Student: The target's site has a glutamate at the end of an exposed strand. How does the binder meet it? The target is ribulose-5-phosphate 4-epimerase/fuculose-1-phosphate aldolase from Desulfofustis.

Target sequence: MMSTTAEGVSKFTLQFVEQECIDDAMIREVEAWRQILWRLGLIGRSPERYDGTGYGNISVRISGDNFAGFLVSGTQTGGLPALSAKHYAWVTDWDPAGNTVTARGLTAPSSEALTHGQIYGLDDAVQCVVHAHCPEIWLQADRLHLPCTDPAASYGTPEMAREVQRIFADCRRSGQRLLVMGGHLDGVISFGENPAGAVGVMIEMLALSLAQGGPEDGP

Starting minibinder: MTLIFDTKNGRTREEAMAKIQEAARQLRLASGRPILLNLVVEPIEPDHPGEDAKRWTATLTVL

Predicted structure:
Amino acid sequence: MMSTTAEGVSKFTLQFVEQECIDDAMIREVEAWRQILWRLGLIGRSPERYDGTGYGNISVRISGDNFAGFLVSGTQTGGLPALSAKHYAWVTDWDPAGNTVTARGLTAPSSEALTHGQIYGLDDAVQCVVHAHCPEIWLQADRLHLPCTDPAASYGTPEMAREVQRIFADCRRSGQRLLVMGGHLDGVISFGENPAGAVGVMIEMLALSLAQGGPEDGP
Amino acid sequence: MTLIFDTKNGRTREEAMAKIQEAARQLRLASGRPILLNLVVEPIEPDHPGEDAKRWTATLTVL
Repeated sequence: MMSTTAEGVSKFTLQFVEQECIDDAMIREVEAWRQILWRLGLIGRSPERYDGTGYGNISVRISGDNFAGFLVSGTQTGGLPALSAKHYAWVTDWDPAGNTVTARGLTAPSSEALTHGQIYGLDDAVQCVVHAHCPEIWLQADRLHLPCTDPAASYGTPEMAREVQRIFADCRRSGQRLLVMGGHLDGVISFGENPAGAVGVMIEMLALSLAQGGPEDGP
Repeated sequence: MTLIFDTKNGRTREEAMAKIQEAARQLRLASGRPILLNLVVEPIEPDHPGEDAKRWTATLTVL
């Protein structure tokens, strides 16, 4: 019997208070960058892909006298061209080993929020994290020498969180701010000290991927 | 005060989460105040080996 089975996909636990706690000023900048990602198809929704599920999310770290954590675009928001504060969630605590997130807001975070939290926990300088779906980058991870998680680690699991932690050290040493989720079809993550940095590296890598003249040679 | 269990299924993790979040929204509207919830989303194994459809279950508990 193989050691990995369907049991390798861990349950996700969210402790959630559904309440109004975010205003538009708090998300104005990050939402502008999310809309750019949306126009590029890196965050979105397509009936033919992923069983019609919306994909991608963006987050920004928050710090203040009365709060900490991060704001993340909520579950199932990928299909919306513009979000308002009600579509973001405030993640206040996370436990990668327990696959658990604590959050507040009018929209729940996706299970991908745990991966955002993992990166925030690994490096205090990170202020923005982007999760996108990009076949052009994902399929060329080896050719582009990109850090990549083990394909056996499924998204939304403690295994994925451990893999992200493992390859984050390589990212730190090389200065690379984008990694590929080998166990999550088309899944890529970038991060930076501000939204422009996190989104910028995603766009730059997409351009490099397209410039390779990859296997698709077309749309 | 009342511990409420509700369960929703989806073809994907995100679909199940969206359905249970709608149930949570309705509960908040009925109560008129914020409620601490525990939402658990997990996969459901197919009834038979070889079946392609994988489903996800989201369970809502009031804390």

Tutor: That is the target's Glu18, which forms a salt bridge with Arg28 on the binder's helix. Alongside, the binder's second strand pairs with the target's Phe12, Leu14 and Phe16 through backbone hydrogen bonds. All structures and outcomes here are model predictions, so experiments might show something different.

Student: What does Q21M do in the helix?

Tutor: It is predicted to be beneficial, and this variant becomes the parent, the design that further mutations build on. Gln21 hydrogen-bonds to the backbone of the target's Leu106 and Ala108. Methionine gives that up but still rests against Thr107 and Ala108 and also reaches Phe16, suggesting that nonpolar contact is worth more here.

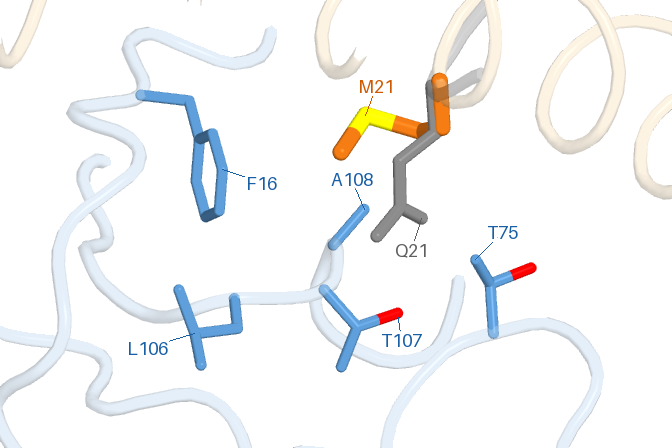
Q21M near the target's Phe16, Thr107 and Ala108, with the old side chain gray, the new one orange and target residues blue. In every panel, a dashed line is a polar contact in that particular model; the text counts only contacts that most of the models share.

Student: And R13K, earlier in the helix?

Tutor: The prediction is neutral, so the parent stays. Arg13 lies against the target's Phe12, whereas lysine meets Tyr155 and hydrogen-bonds to the backbone there and at Gly156. The binder's Glu14 loses its bond to the target's Ser111, and gains and losses may cancel.

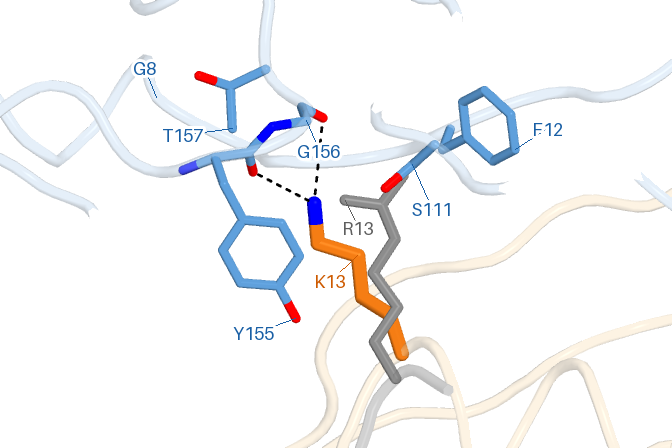
R13K with the target's Phe12, Tyr155 and Gly156.

Student: What about the same swap further along, R28K?

Tutor: Predicted binding is much weaker. Arg28 lies against the target's Glu18 and pairs with its charge, while the lysine variant has no reliable placement. Charge alone seems insufficient; arginine's reach and broad guanidinium group may matter.

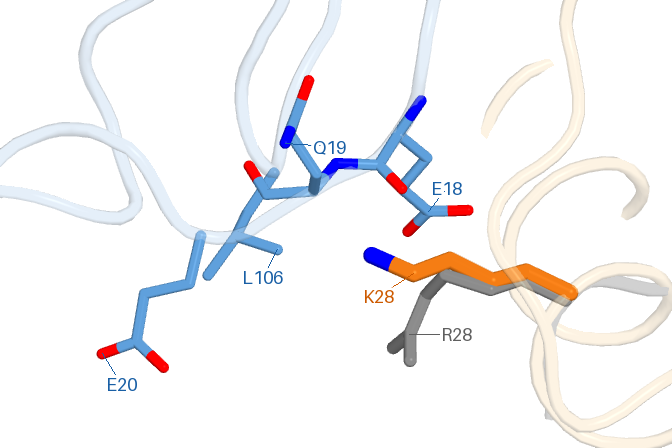
R28K overlaid on the parent's pose, near the target's Glu18 and Gln19.

Student: How does G50D fare, in a binder loop?

Tutor: It comes out ahead in the prediction and joins Met21 in the parent. Neither glycine nor aspartate keeps up any contact with the target, so the interface offers no explanation.

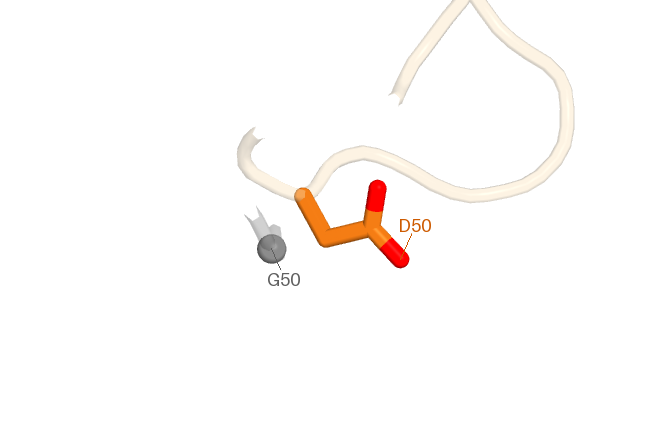
G50D, with no target residue close enough to show.

Student: What happens with M21Q on this parent?

Tutor: The modelled interface deteriorates. Glutamine still touches the target's Thr107 and Ala108 but loses Phe16. This reversal supports the idea that covering the aromatic ring is methionine's advantage.

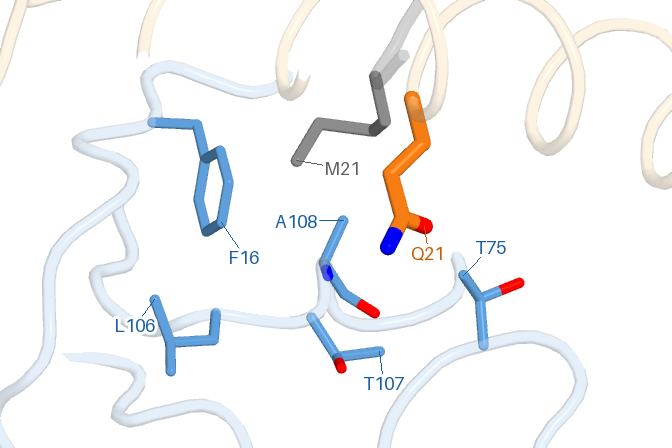
M21Q beside the target's Phe16, Thr107 and Ala108.

Student: And I35R, in the binder's pairing strand?

Tutor: It is predicted to be strongly deleterious. Ile35 only grazes the target's Phe16, Val17 and Glu18. With arginine the binder sits differently, and the new residue brushes Leu139 instead. Isoleucine favors strands, so it may help hold the pairing edge in shape.

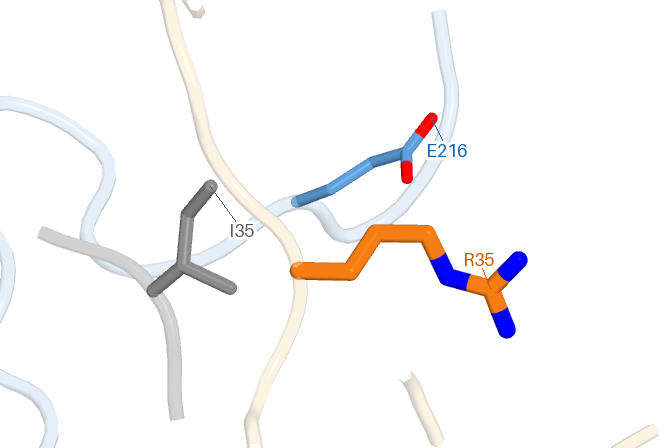
I35R with the parent overlaid on the variant's pose, near the target's Glu216.

Student: What does M21T give?

Tutor: It comes out far behind in the prediction. Of methionine's partners on the target, threonine keeps Ala108 and loses Phe16 and Thr107. It is probably too short to span this patch.

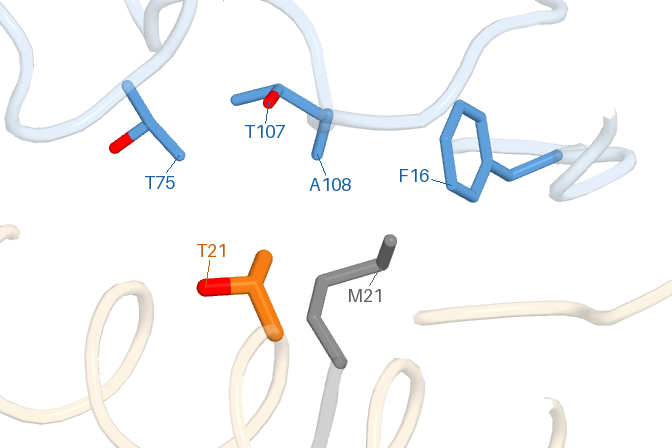
M21T with the target's Phe16, Thr107 and Ala108.

Student: How about reversing a charge in the helix with E14R?

Tutor: The modelled interface deteriorates sharply. Glu14 nestles against the target's Gln76, Ser111 and Tyr155, hydrogen-bonding to the last two. Arginine lies against Thr53 and Gln76 without those bonds, which suggests that this polar patch prefers a hydrogen-bond acceptor.

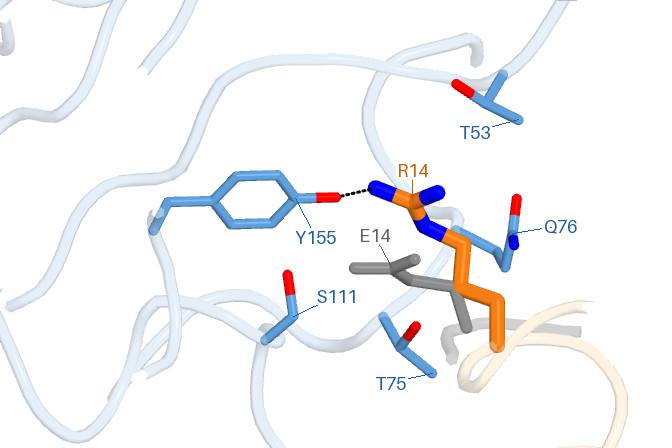
E14R among the target's Thr53, Gln76, Ser111 and Tyr155.

Student: And E14D, which keeps the charge?

Tutor: Predicted binding is again much weaker. Aspartate hydrogen-bonds to the target's Ser111 and touches Thr75, but loses Gln76 and Tyr155. Taken with the arginine variant, this implies that both glutamate's length and its acidic tip matter.

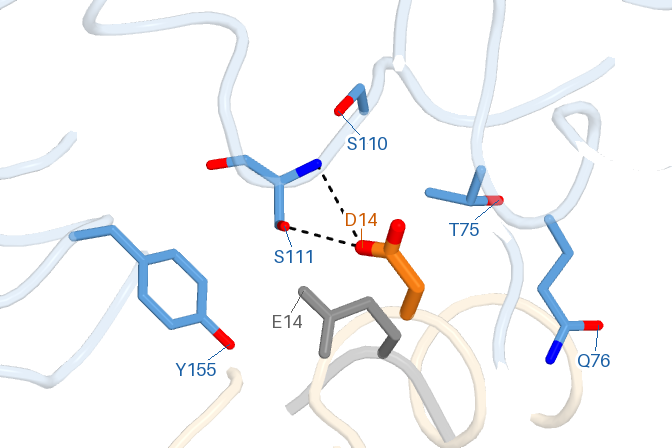
E14D among the target's Thr75, Gln76, Ser111 and Tyr155.

Student: What about I35V?

Tutor: It is predicted to be deleterious. Valine skims the target's Phe16, Val17 and Glu18 just as isoleucine does, though the binder's Glu14 no longer rests on the target's Tyr155. Valine also favors strands, so that preference cannot be the whole story. Isoleucine's exact size may count, but the local contacts do not show why.

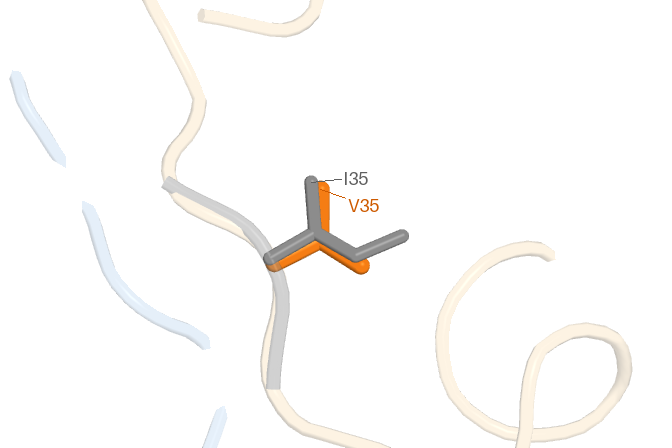
I35V, with no target residue within drawing range.

Student: How does R28K fare now that the parent has Asp50?

Tutor: It falls far behind in the prediction here too. Replacing the arginine that bridges to the target's Glu18 once more leaves the binder without a dependable pose.

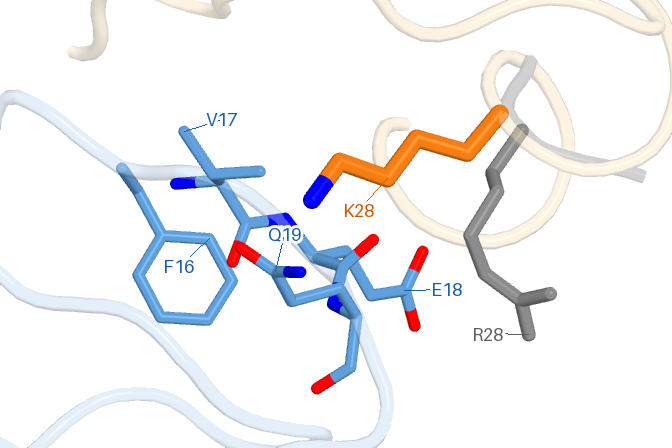
R28K overlaid on the parent's pose, beside the target's Phe16, Val17, Glu18 and Gln19.

Student: And L39Y, in the middle of the pairing strand?

Tutor: Predicted binding is far weaker. Leu39 makes backbone hydrogen bonds with the target's Leu14, and its side chain fits against Leu14 and Phe16. The tyrosine variant cannot be placed with confidence, perhaps because the larger ring and its hydroxyl crowd this nonpolar seam.

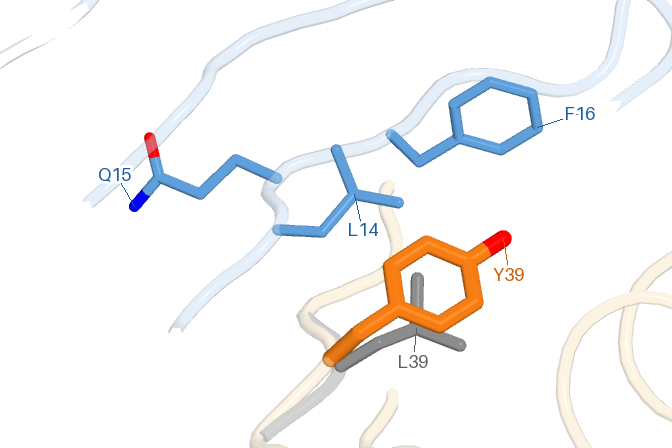
L39Y overlaid on the parent's pose, by the target's Leu14, Gln15 and Phe16.

Student: What does A24L do in the helix?

Tutor: It is predicted to be severely deleterious. Ala24 makes only light contact with the target's Glu18, and with leucine no trustworthy pose emerges. There may be little room between the helix and that glutamate.

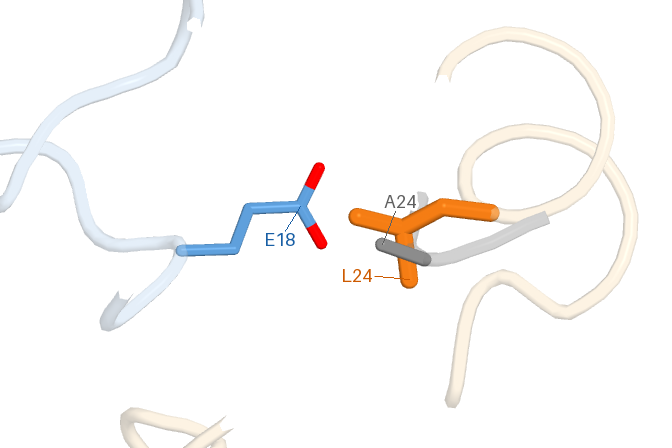
A24L next to the target's Glu18.

Student: And A18F, at another helix alanine?

Tutor: The variant comes out behind in the prediction. The binder's Ala18 just brushes the target's Gln76, while phenylalanine presses against it. The binder's Met17 loses contact with the target's Leu14, so the ring may nudge the helix out of place.

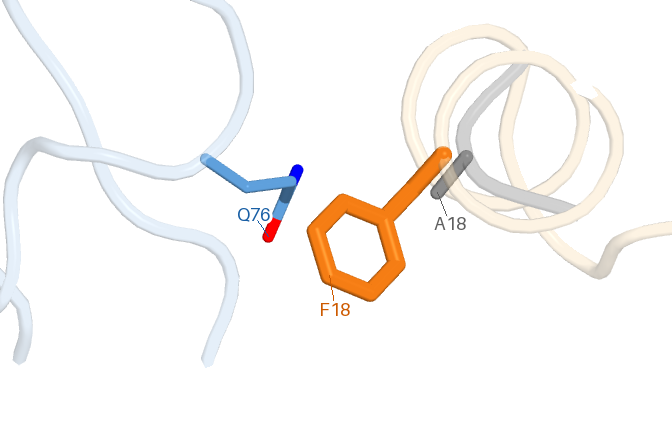
A18F next to the target's Gln76.

Student: What about E15S, also in the helix?

Tutor: The modelled interface deteriorates greatly. Glu15 has no lasting target contact, and serine only skims the target's Gln76. Elsewhere, the binder's Arg25 loses the target's Glu18, and Glu14 loses Tyr155. Serine is a poorer helix former, so the effect may be indirect.

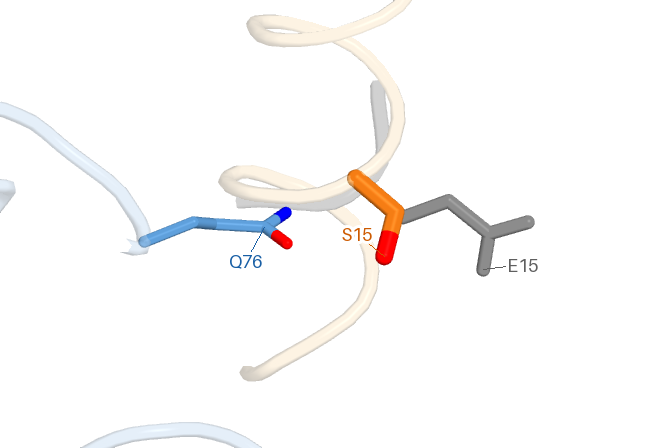
E15S near the target's Gln76.

Student: How does R13W turn out?

Tutor: Predicted binding is weaker. In this parent, Arg13 touches the target's Phe12 and Gly156 and hydrogen-bonds to the Gly156 backbone. Tryptophan keeps Phe12 and adds Ser111 but loses that bond. Since lysine is tolerated, a flexible, positively charged side chain may fit better than a rigid ring.

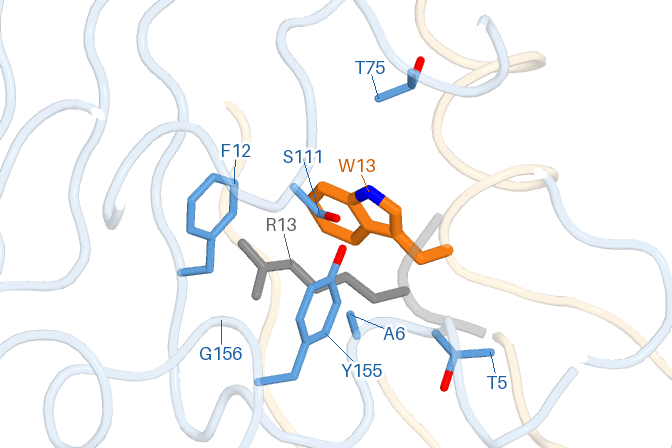
R13W among the target's Phe12, Ser111 and Gly156.

Student: And W56L, in the binder's third strand?

Tutor: The modelled interface improves greatly, and this variant becomes the parent. Neither residue holds a contact with the target. Elsewhere, the binder's Ala24 settles against the target's Glu18, Ile35 pairs with its backbone, and Val41 meets Phe12, while Arg13 lets go of Phe12 and Gly156, and Glu14 loses its Ser111 bond. Leucine may alter the binder's own packing, but the same gains appear with R13W, so they cannot alone explain the result.

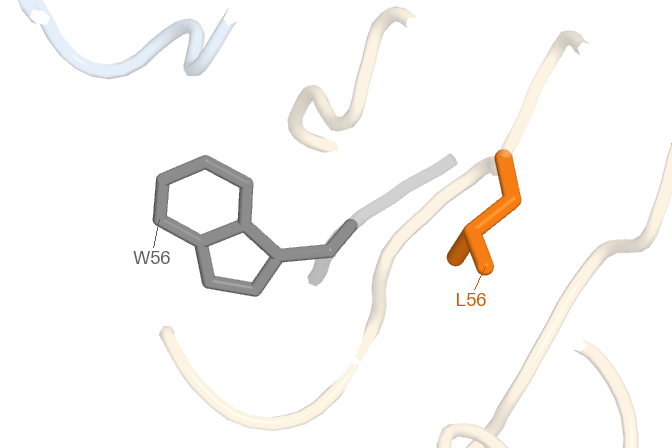
W56L with the parent overlaid on the variant's pose and no target residue close enough to show.

Student: Which design is best overall?

Tutor: The one carrying Q21M, G50D and W56L. It comes out far ahead of the start in the prediction, with a confidently modelled interface.

Final sequence: MTLIFDTKNGRTREEAMAKIMEAARQLRLASGRPILLNLVVEPIEPDHPDEDAKRLTATLTVL

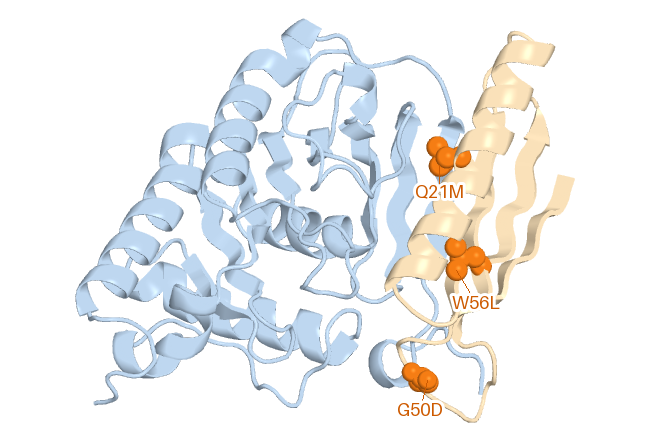
The final complex, with the target pale blue, the binder pale orange and side chains that differ from the start as orange spheres.

Student: So what does this target want from a binder?

Tutor: The predictions favor a strand laid along the target's own, with the binder's Ile35, Leu37, Leu39 and Val41 bonding to the backbone of Glu18, Phe16, Leu14 and Phe12, respectively. Isoleucine is preferred at 35, and leucine over tyrosine at 39.

On the helix, they favor arginine at 28 for the target's Glu18, a small residue at 24, and a long nonpolar side chain at 21 to reach Phe16 and Thr107. Glutamate suits position 14, which in the final design lies against the target's Thr53 and Gln76 and hydrogen-bonds to the Gly54 backbone. Away from direct contact, they favor Glu15, Asp50 and Leu56 in the binder.

They argue against bulky replacements at binder positions 13, 18, 24 and 39, and against assuming that similar residues are interchangeable: lysine at 28, aspartate at 14 and valine at 35 all weaken predicted binding.